Researcher: The target is the HTH-type transcriptional repressor SmtB from Planctomycetota.

Target sequence: MEALSTAADCLRALAHPVRIRMSQLLLHDRYTVGELAEDCGVLENVASEHLRLMQRCGFFTSEREGRRVYYRVAEPHLERLLDCIEGRFQSGKAK

Starting binder: NNNSIASLSKEQKDLIPEAFKLVSEHQELLMKGKPEMVEDRIEDWLKRARKAGLPKQFIEVQEEALEEIEAQ

The two are predicted to dock like this:
Amino acid sequence: MEALSTAADCLRALAHPVRIRMSQLLLHDRYTVGELAEDCGVLENVASEHLRLMQRCGFFTSEREGRRVYYRVAEPHLERLLDCIEGRFQSGKAK
Amino acid sequence: NNNSIASLSKEQKDLIPEAFKLVSEHQELLMKGKPEMVEDRIEDWLKRARKAGLPKQFIEVQEEALEEIEAQ
């Protein structure tokens, strides 16, 4: 039951075109709020709201390096959801 | 065996990946100004999900998507 509730929260978090685009970008590299806002074509405060939501759901995390804060995918959580989406309920194979 | 969520029925297990696909397709069609093109698929999913007893949290996401499409 709790795993299903978490999956439902993830489904809701991906139901937004900006959050989908941020996920695509962050799968390949880390970025600051300003860089994500610029690429997505939104104001920084709008990008911050989306990033906070994705961070609360466990999709993203942030780290400070010098004077900048970078976001990246919190890889284990997103991997499990992607495996679910691919129809292999559990990464089936590394046994 | 390895997972308690594997106790879902076959029907329930198939519905969850389909929900993720429908969310993605809905957002893509919304950006193209044609969200109504996925409406019948969401309605069909909802019928099957309610019949299968899928948890309401999943059903609510797709009900909200349908409401958004119908409000256009």

Modeller: All structures and binding effects here are predictions, not measurements, and may be mistaken.

Researcher: What does the binder mutation Phe58→Lys do?

Modeller: It scores far below the parent, the best design so far. In binder helix 3, Phe58 rests against the target's Leu4, Ala7 and Ala8, whereas the lysine variant has no reliable binding pose. That nonpolar patch probably suits a flat aromatic ring better than a charge that needs water.

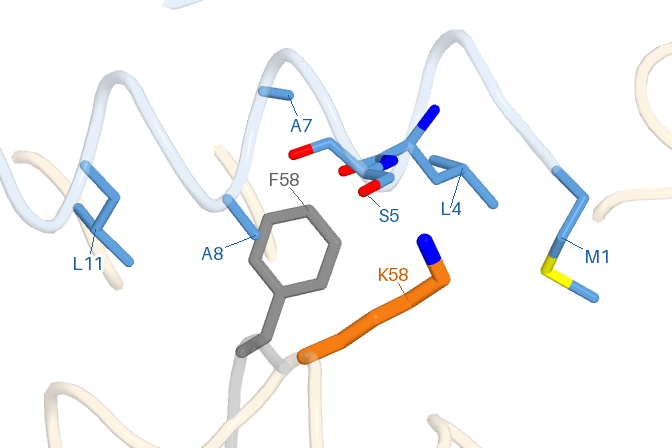
Phe58→Lys near target Leu4, Ala7 and Ala8, with the old side chain gray, the new one orange and target residues blue. These views use one predicted model apiece and draw its polar contacts as dashes; the text goes by what most predictions agree on, which may be fewer bonds.

Researcher: And Phe20→Arg, in helix 1?

Modeller: The predicted effect is strongly negative. Phe20 lies against the target's Cys10, Leu11, Leu14 and Ile85, and with arginine the binder's placement becomes uncertain. Burying a charge among those side chains is likely costly, since none can neutralize it.

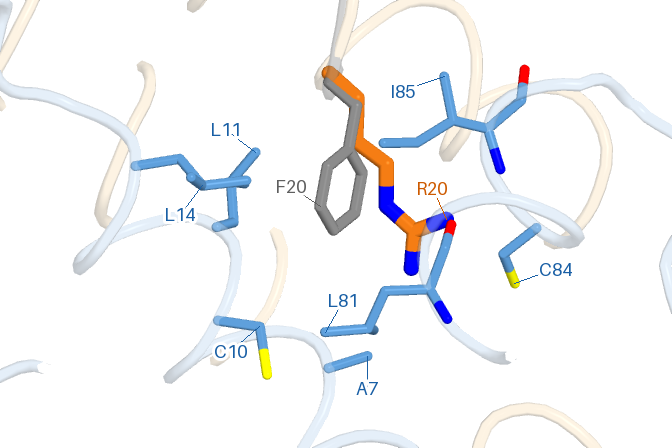
Phe20→Arg beside target Cys10, Leu11, Leu14 and Ile85.

Researcher: How do Asn3→His and Val23→Ala fare together?

Modeller: The pair is far inferior by the score, with no dependable pose. The parent's Asn3, in a loop, has no lasting target contact, while Val23 in helix 1 meets the target's Leu11, Leu14 and Ala15. Alanine may leave a hollow there, though this round cannot separate the two mutations.

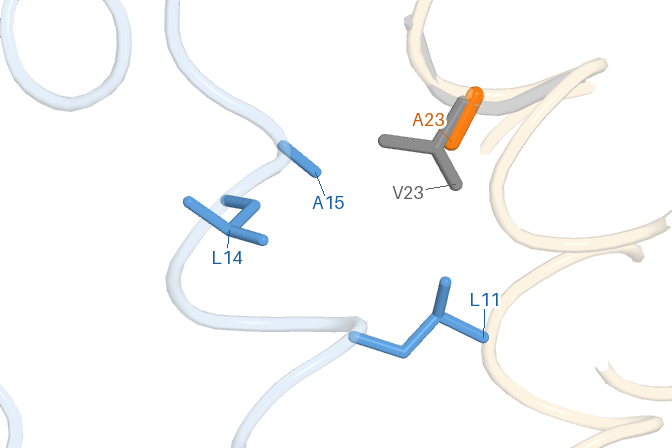
Val23→Ala facing target Leu11, Leu14 and Ala15.

Researcher: What about Val23→Leu with Glu64→Tyr?

Modeller: That scores far below the parent and cannot be placed with confidence. Leucine may crowd the spot valine fills, and tyrosine cannot keep the salt bridge from Glu64, in helix 3, to the target's Arg12. Either or both could be responsible.

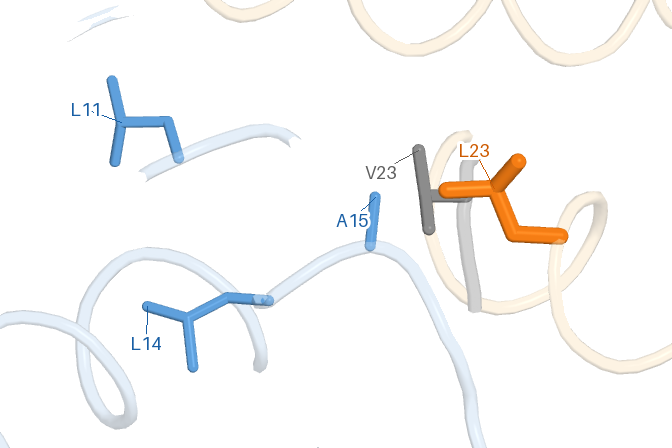
Val23→Leu with target Leu11, Leu14 and Ala15.

Researcher: What happens with Ile16→Arg in helix 1?

Modeller: It has a large negative predicted effect, leaving the pose unresolved. Ile16 makes no consistent target contact, so lost contacts don't explain this. Perhaps its nonpolar side chain supports the binder's own fold.

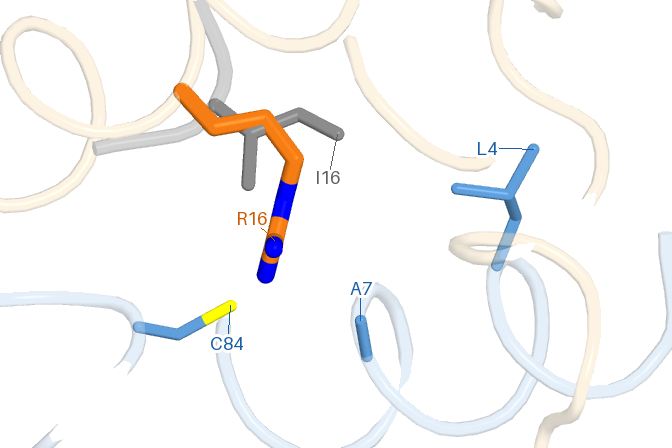
Ile16→Arg with target Leu4, Ala7 and Cys84.

Researcher: And next door, Pro17→Glu?

Modeller: By the score it is inferior. Pro17 only grazes the target's Cys84, and the variant has no trustworthy pose. So faint a contact explains little, though proline's rigidity might help shape this early part of helix 1.

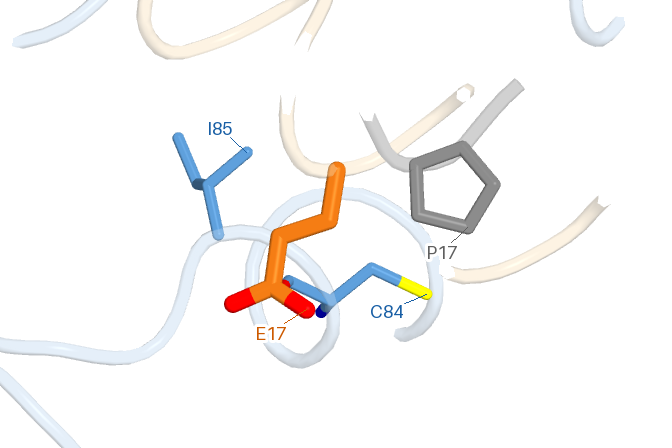
Pro17→Glu near target Cys84 and Ile85.

Researcher: How does Gln27→Trp compare?

Modeller: It scores far below the parent. From helix 1, Gln27 fits against the target's loop residues Ala15 and His16 and the nearby Ile20. With tryptophan no clear pose emerges, suggesting that its broad, rigid rings don't fit this corner.

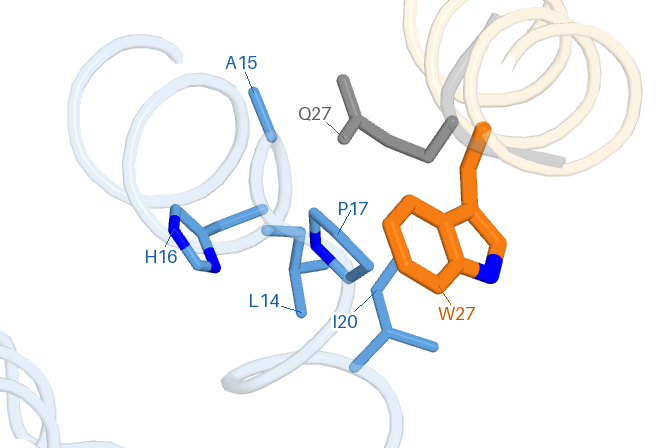
Gln27→Trp beside target Ala15, His16 and Ile20.

Researcher: What does Glu60→Pro do?

Modeller: The predicted effect is sharply negative. Glu60 just brushes the target's Arg12, yet the variant's placement is unreliable. Proline lacks the backbone hydrogen that a helix bonds through, so it may distort helix 3 right beside the binder's Val61, which contacts target Leu11 and Arg12.

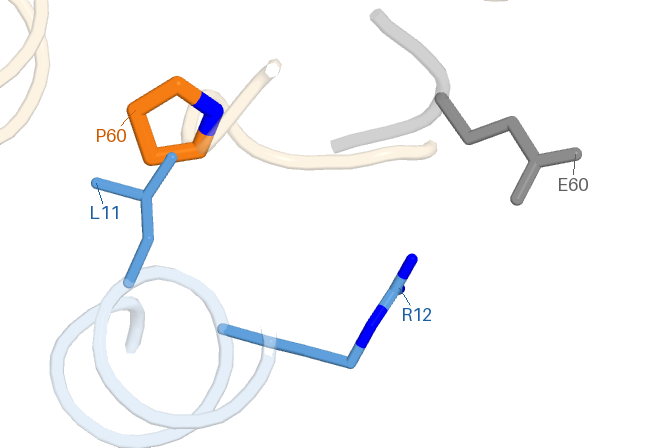
Glu60→Pro with target Leu11 and Arg12.

Researcher: And Gln57→His, in the same helix?

Modeller: That variant is much inferior by the score. Gln57 lightly touches the target's Ser5, Ala8 and Arg12, and histidine leaves the binding geometry in doubt. A ring may fit less easily than a flexible amide, but these light contacts hardly account for so large a loss.

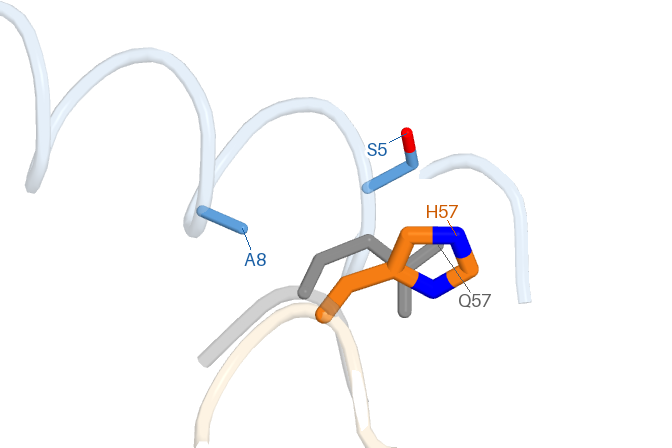
Gln57→His near target Ser5 and Ala8.

Researcher: What about Gln27→Met?

Modeller: It scores above the parent and is carried forward. Methionine keeps glutamine's contacts with the target's Ala15, His16 and Ile20 and adds the target's Pro17. Unbranched like glutamine but less polar, it plausibly bends to follow the loop while matching that proline's hydrocarbon ring.

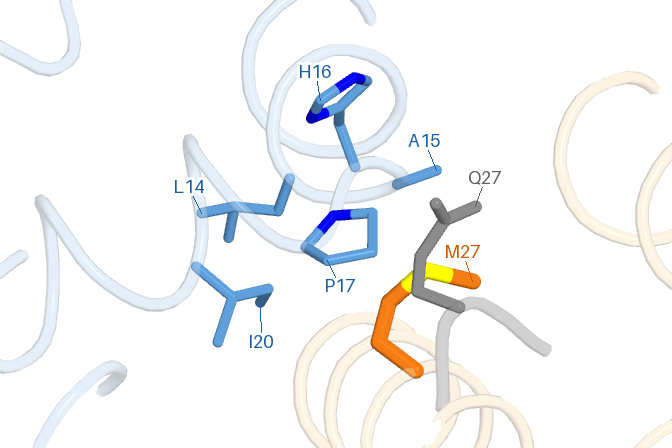
Gln27→Met beside target Ala15, His16, Pro17 and Ile20.

Researcher: How does the binder's Pro17→Met fare?

Modeller: Against the Met27 parent, the predicted effect is negative. The proline has no persistent target contact in this parent, and methionine merely skims the target's Leu81. That touch may not repay the loss of proline's backbone constraint, which glutamate also removes.

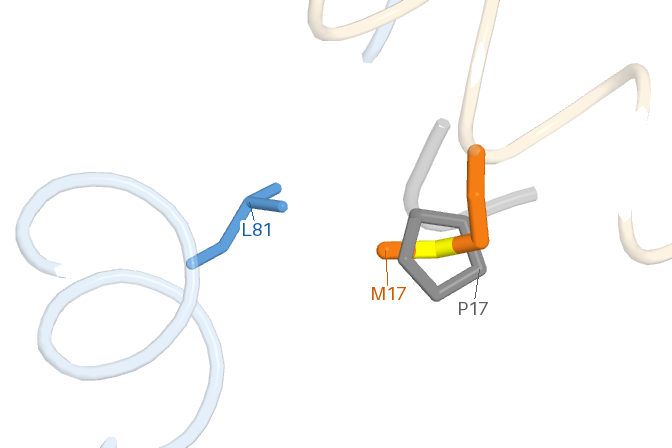
Pro17→Met with target Leu81.

Researcher: And Ala19→Glu, in helix 1?

Modeller: It scores far below the parent. Alanine's methyl group sits against the target's Leu11, while the glutamate variant finds no convincing pose. A longer, charged side chain is probably hard to accommodate so close to a leucine.

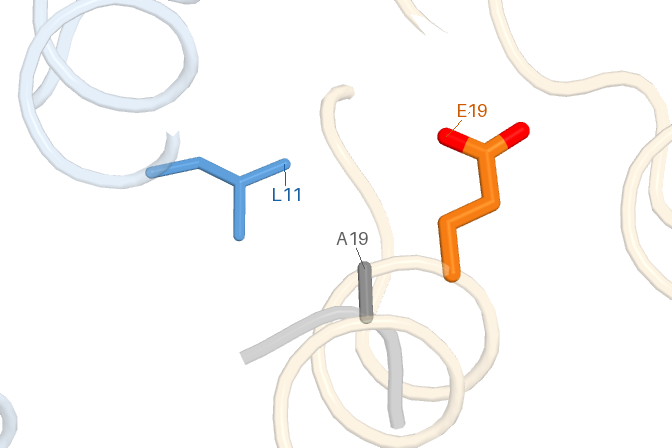
Ala19→Glu facing target Leu11.

Researcher: What comes of Ser24→Ile?

Modeller: It is superior by the score and becomes the parent, retaining Met27. On the target, serine reaches only Ile85, but isoleucine extends from helix 1 to Leu14 and Leu81 as well. The binder's Met31 also gains contact with target Ile20. A branched hydrocarbon seems to fill a nonpolar recess that the small, polar serine leaves mostly empty.

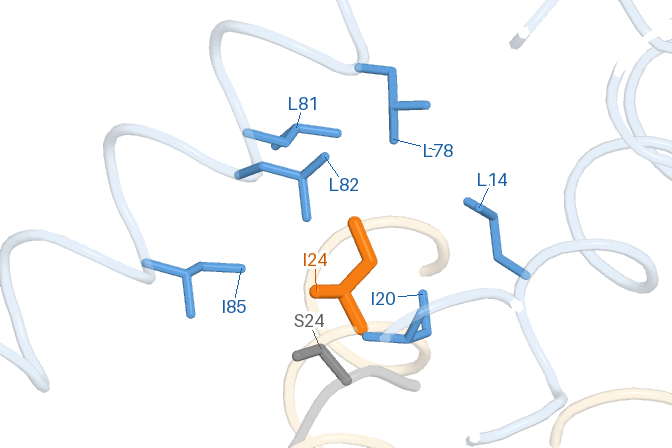
Ser24→Ile among target Leu14, Leu81 and Ile85.

Researcher: How about Phe20→Trp with Ile24→Tyr?

Modeller: Together they have a strongly negative predicted effect. In the parent, Phe20 covers target Cys10, Leu11 and Leu14, and Ile24 covers target Leu14, Leu81 and Ile85. The variant's pose is uncertain. Enlarging two side chains a helical turn apart may overfill their shared space, though neither can be blamed individually.

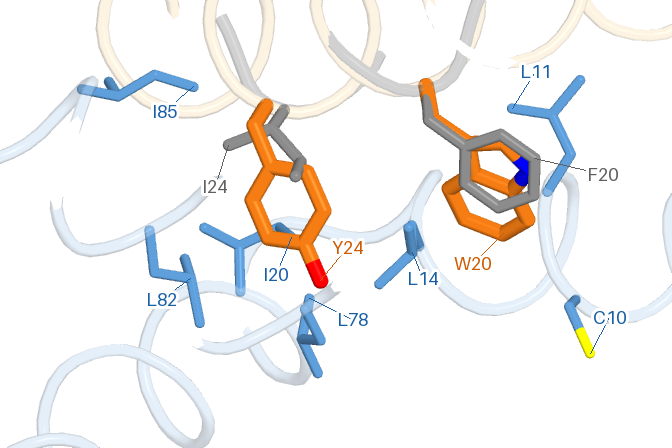
Phe20→Trp and Ile24→Tyr with target Cys10, Leu11, Leu14 and Ile85.

Researcher: And Asn1→Val with Ile24→Gly?

Modeller: By the score, that is far inferior. At the binder's tip, valine loses a glancing contact with target Ala3. Glycine gives up target Leu14 and Leu81 and scarcely reaches Ile85. The binder's Val23, Met27 and Met31 also lose the target's Leu14, Ala15 and Ile20, respectively. This pattern suggests that glycine empties the recess and loosens helix 1, although its effect is not isolated.

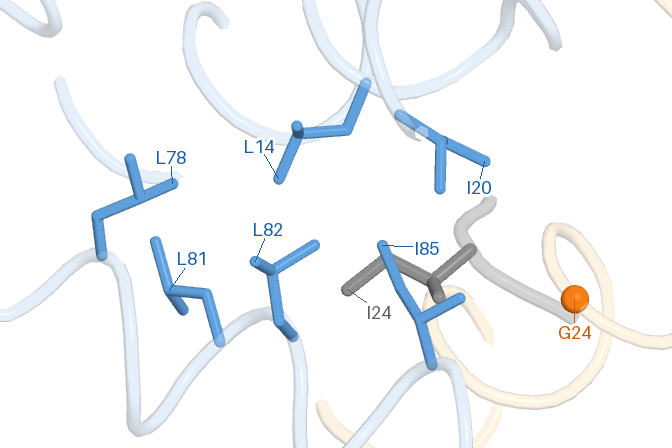
Ile24→Gly near target Leu14, Leu81 and Ile85.

Researcher: What does Ala19→Ile do?

Modeller: The variant scores far below the parent. Alanine's fit against target Leu11 gives way to an unsettled pose. Since both charged and nonpolar replacements fare badly, the likely limit here is room.

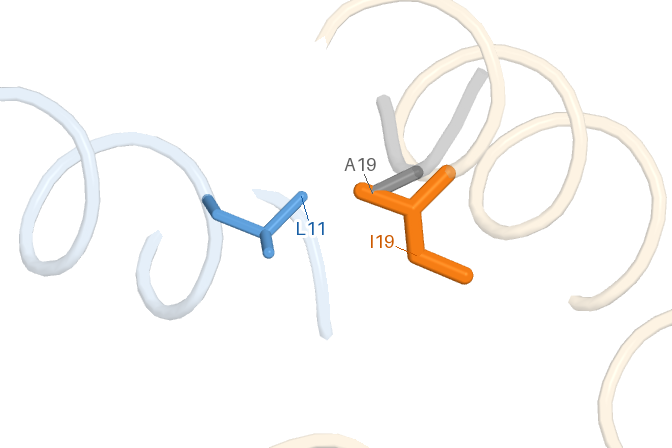
Ala19→Ile facing target Leu11.

Researcher: How do Lys21→Pro and Glu25→Val fare?

Modeller: Their predicted effect is heavily negative, with no reliable placement. Lys21 sits near the target's Arg88, another positive charge, and Glu25 leans on target Ile85. Any relief from repulsion may be outweighed by proline disrupting helix 1, or by valine's shorter reach and weaker helical preference. Their shares are unknown.

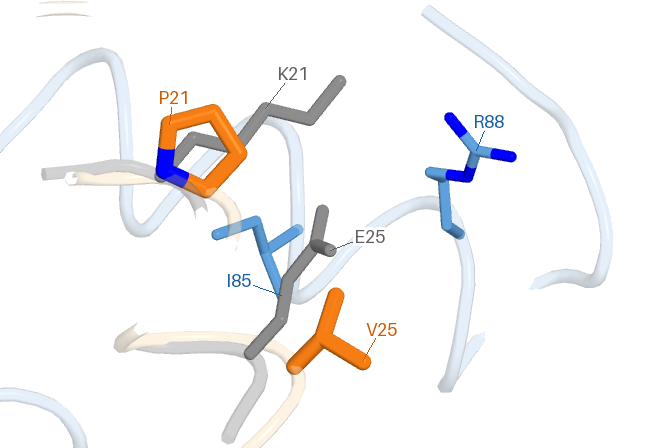
Lys21→Pro and Glu25→Val with target Ile85 and Arg88.

Researcher: And Asn2→Met, in the binder's opening loop?

Modeller: It is much inferior by the score. Asn2 makes only fleeting contact with target Ala3, yet the methionine variant has no well-defined pose. The contacts don't explain this result.

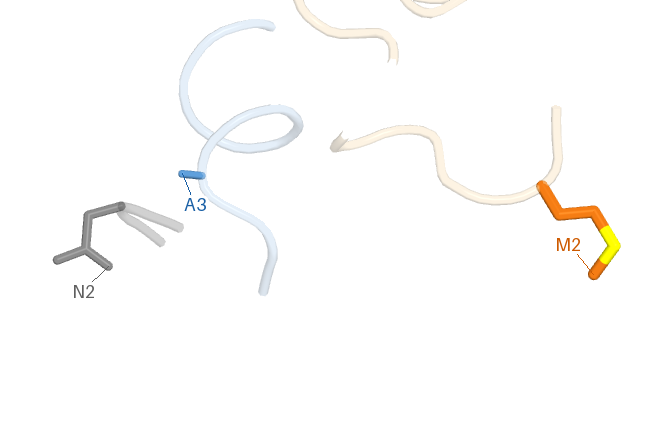
Asn2→Met near target Ala3.

Researcher: What about Met27→Gln with Glu28→Ile?

Modeller: The pair scores far above the parent and is kept. Gln27 holds the same target residues as methionine: Ala15, His16, Pro17 and Ile20. Beside it in helix 1, position 28 trades a hydrogen bond to target Gln24 for packing against target Phe89. The binder's Leu29 now meets Phe89 too, and its Asn3 gains a backbone-to-backbone hydrogen bond with target Leu4.

Covering an aromatic ring with hydrocarbon may be worth more than a hydrogen bond that water can replace. Methionine's earlier advantage over glutamine hints that Ile28 drives the gain, but no variant tests it alone.

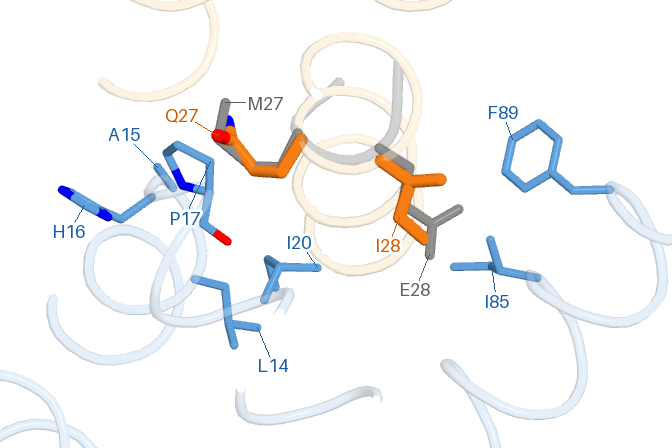
Met27→Gln and Glu28→Ile with target Ala15, His16, Pro17, Ile20 and Phe89.

Researcher: Which design is best overall?

Modeller: That one, which scores far above the start and has a confidently predicted interface. With Gln27 restored, it differs from the start only by Ser24→Ile and Glu28→Ile.

Final binder: NNNSIASLSKEQKDLIPEAFKLVIEHQILLMKGKPEMVEDRIEDWLKRARKAGLPKQFIEVQEEALEEIEAQ

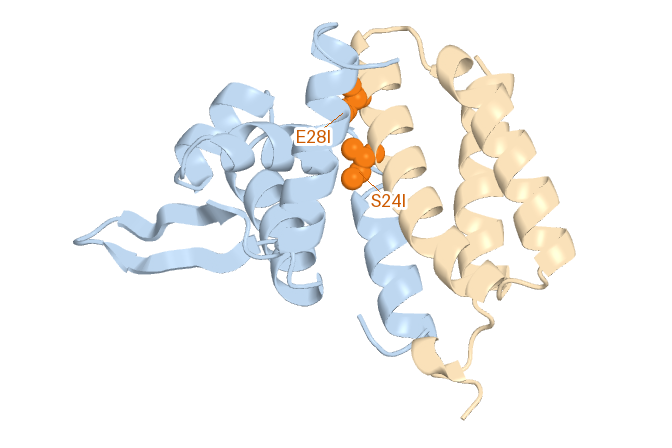
The final complex, with the target pale blue, the binder pale orange and side chains that differ from the start as orange spheres.

Researcher: So what does this target want from a binder?

Modeller: The predictions favor a closely fitted, mostly nonpolar face on binder helix 1. That means a small Ala19, an aromatic Phe20 and a compact Val23 around target Leu11, with a branched Ile24 reaching target Leu14, Leu81 and Ile85. Binder position 27 suits a slender, flexible glutamine or methionine along the target's loop, while nonpolar Ile28 and Leu29 cover target Phe89 in the best design. From binder helix 3, aromatic Phe58 covers target Leu4, Ala7 and Ala8, Val61 meets target Leu11, and acidic Glu64 pairs with target Arg12.

They disfavor charges on the nonpolar patches, larger side chains at binder position 19 and tryptophan at 27. Variants that shrink positions 23 or 24, enlarge 20 and 24 together, or add proline to a helix also fare poorly, though much of that evidence comes from paired mutations. They also favor keeping the binder's Asn2, Ile16, Pro17 and Gln57, so little contact with the target does not make a position free to change.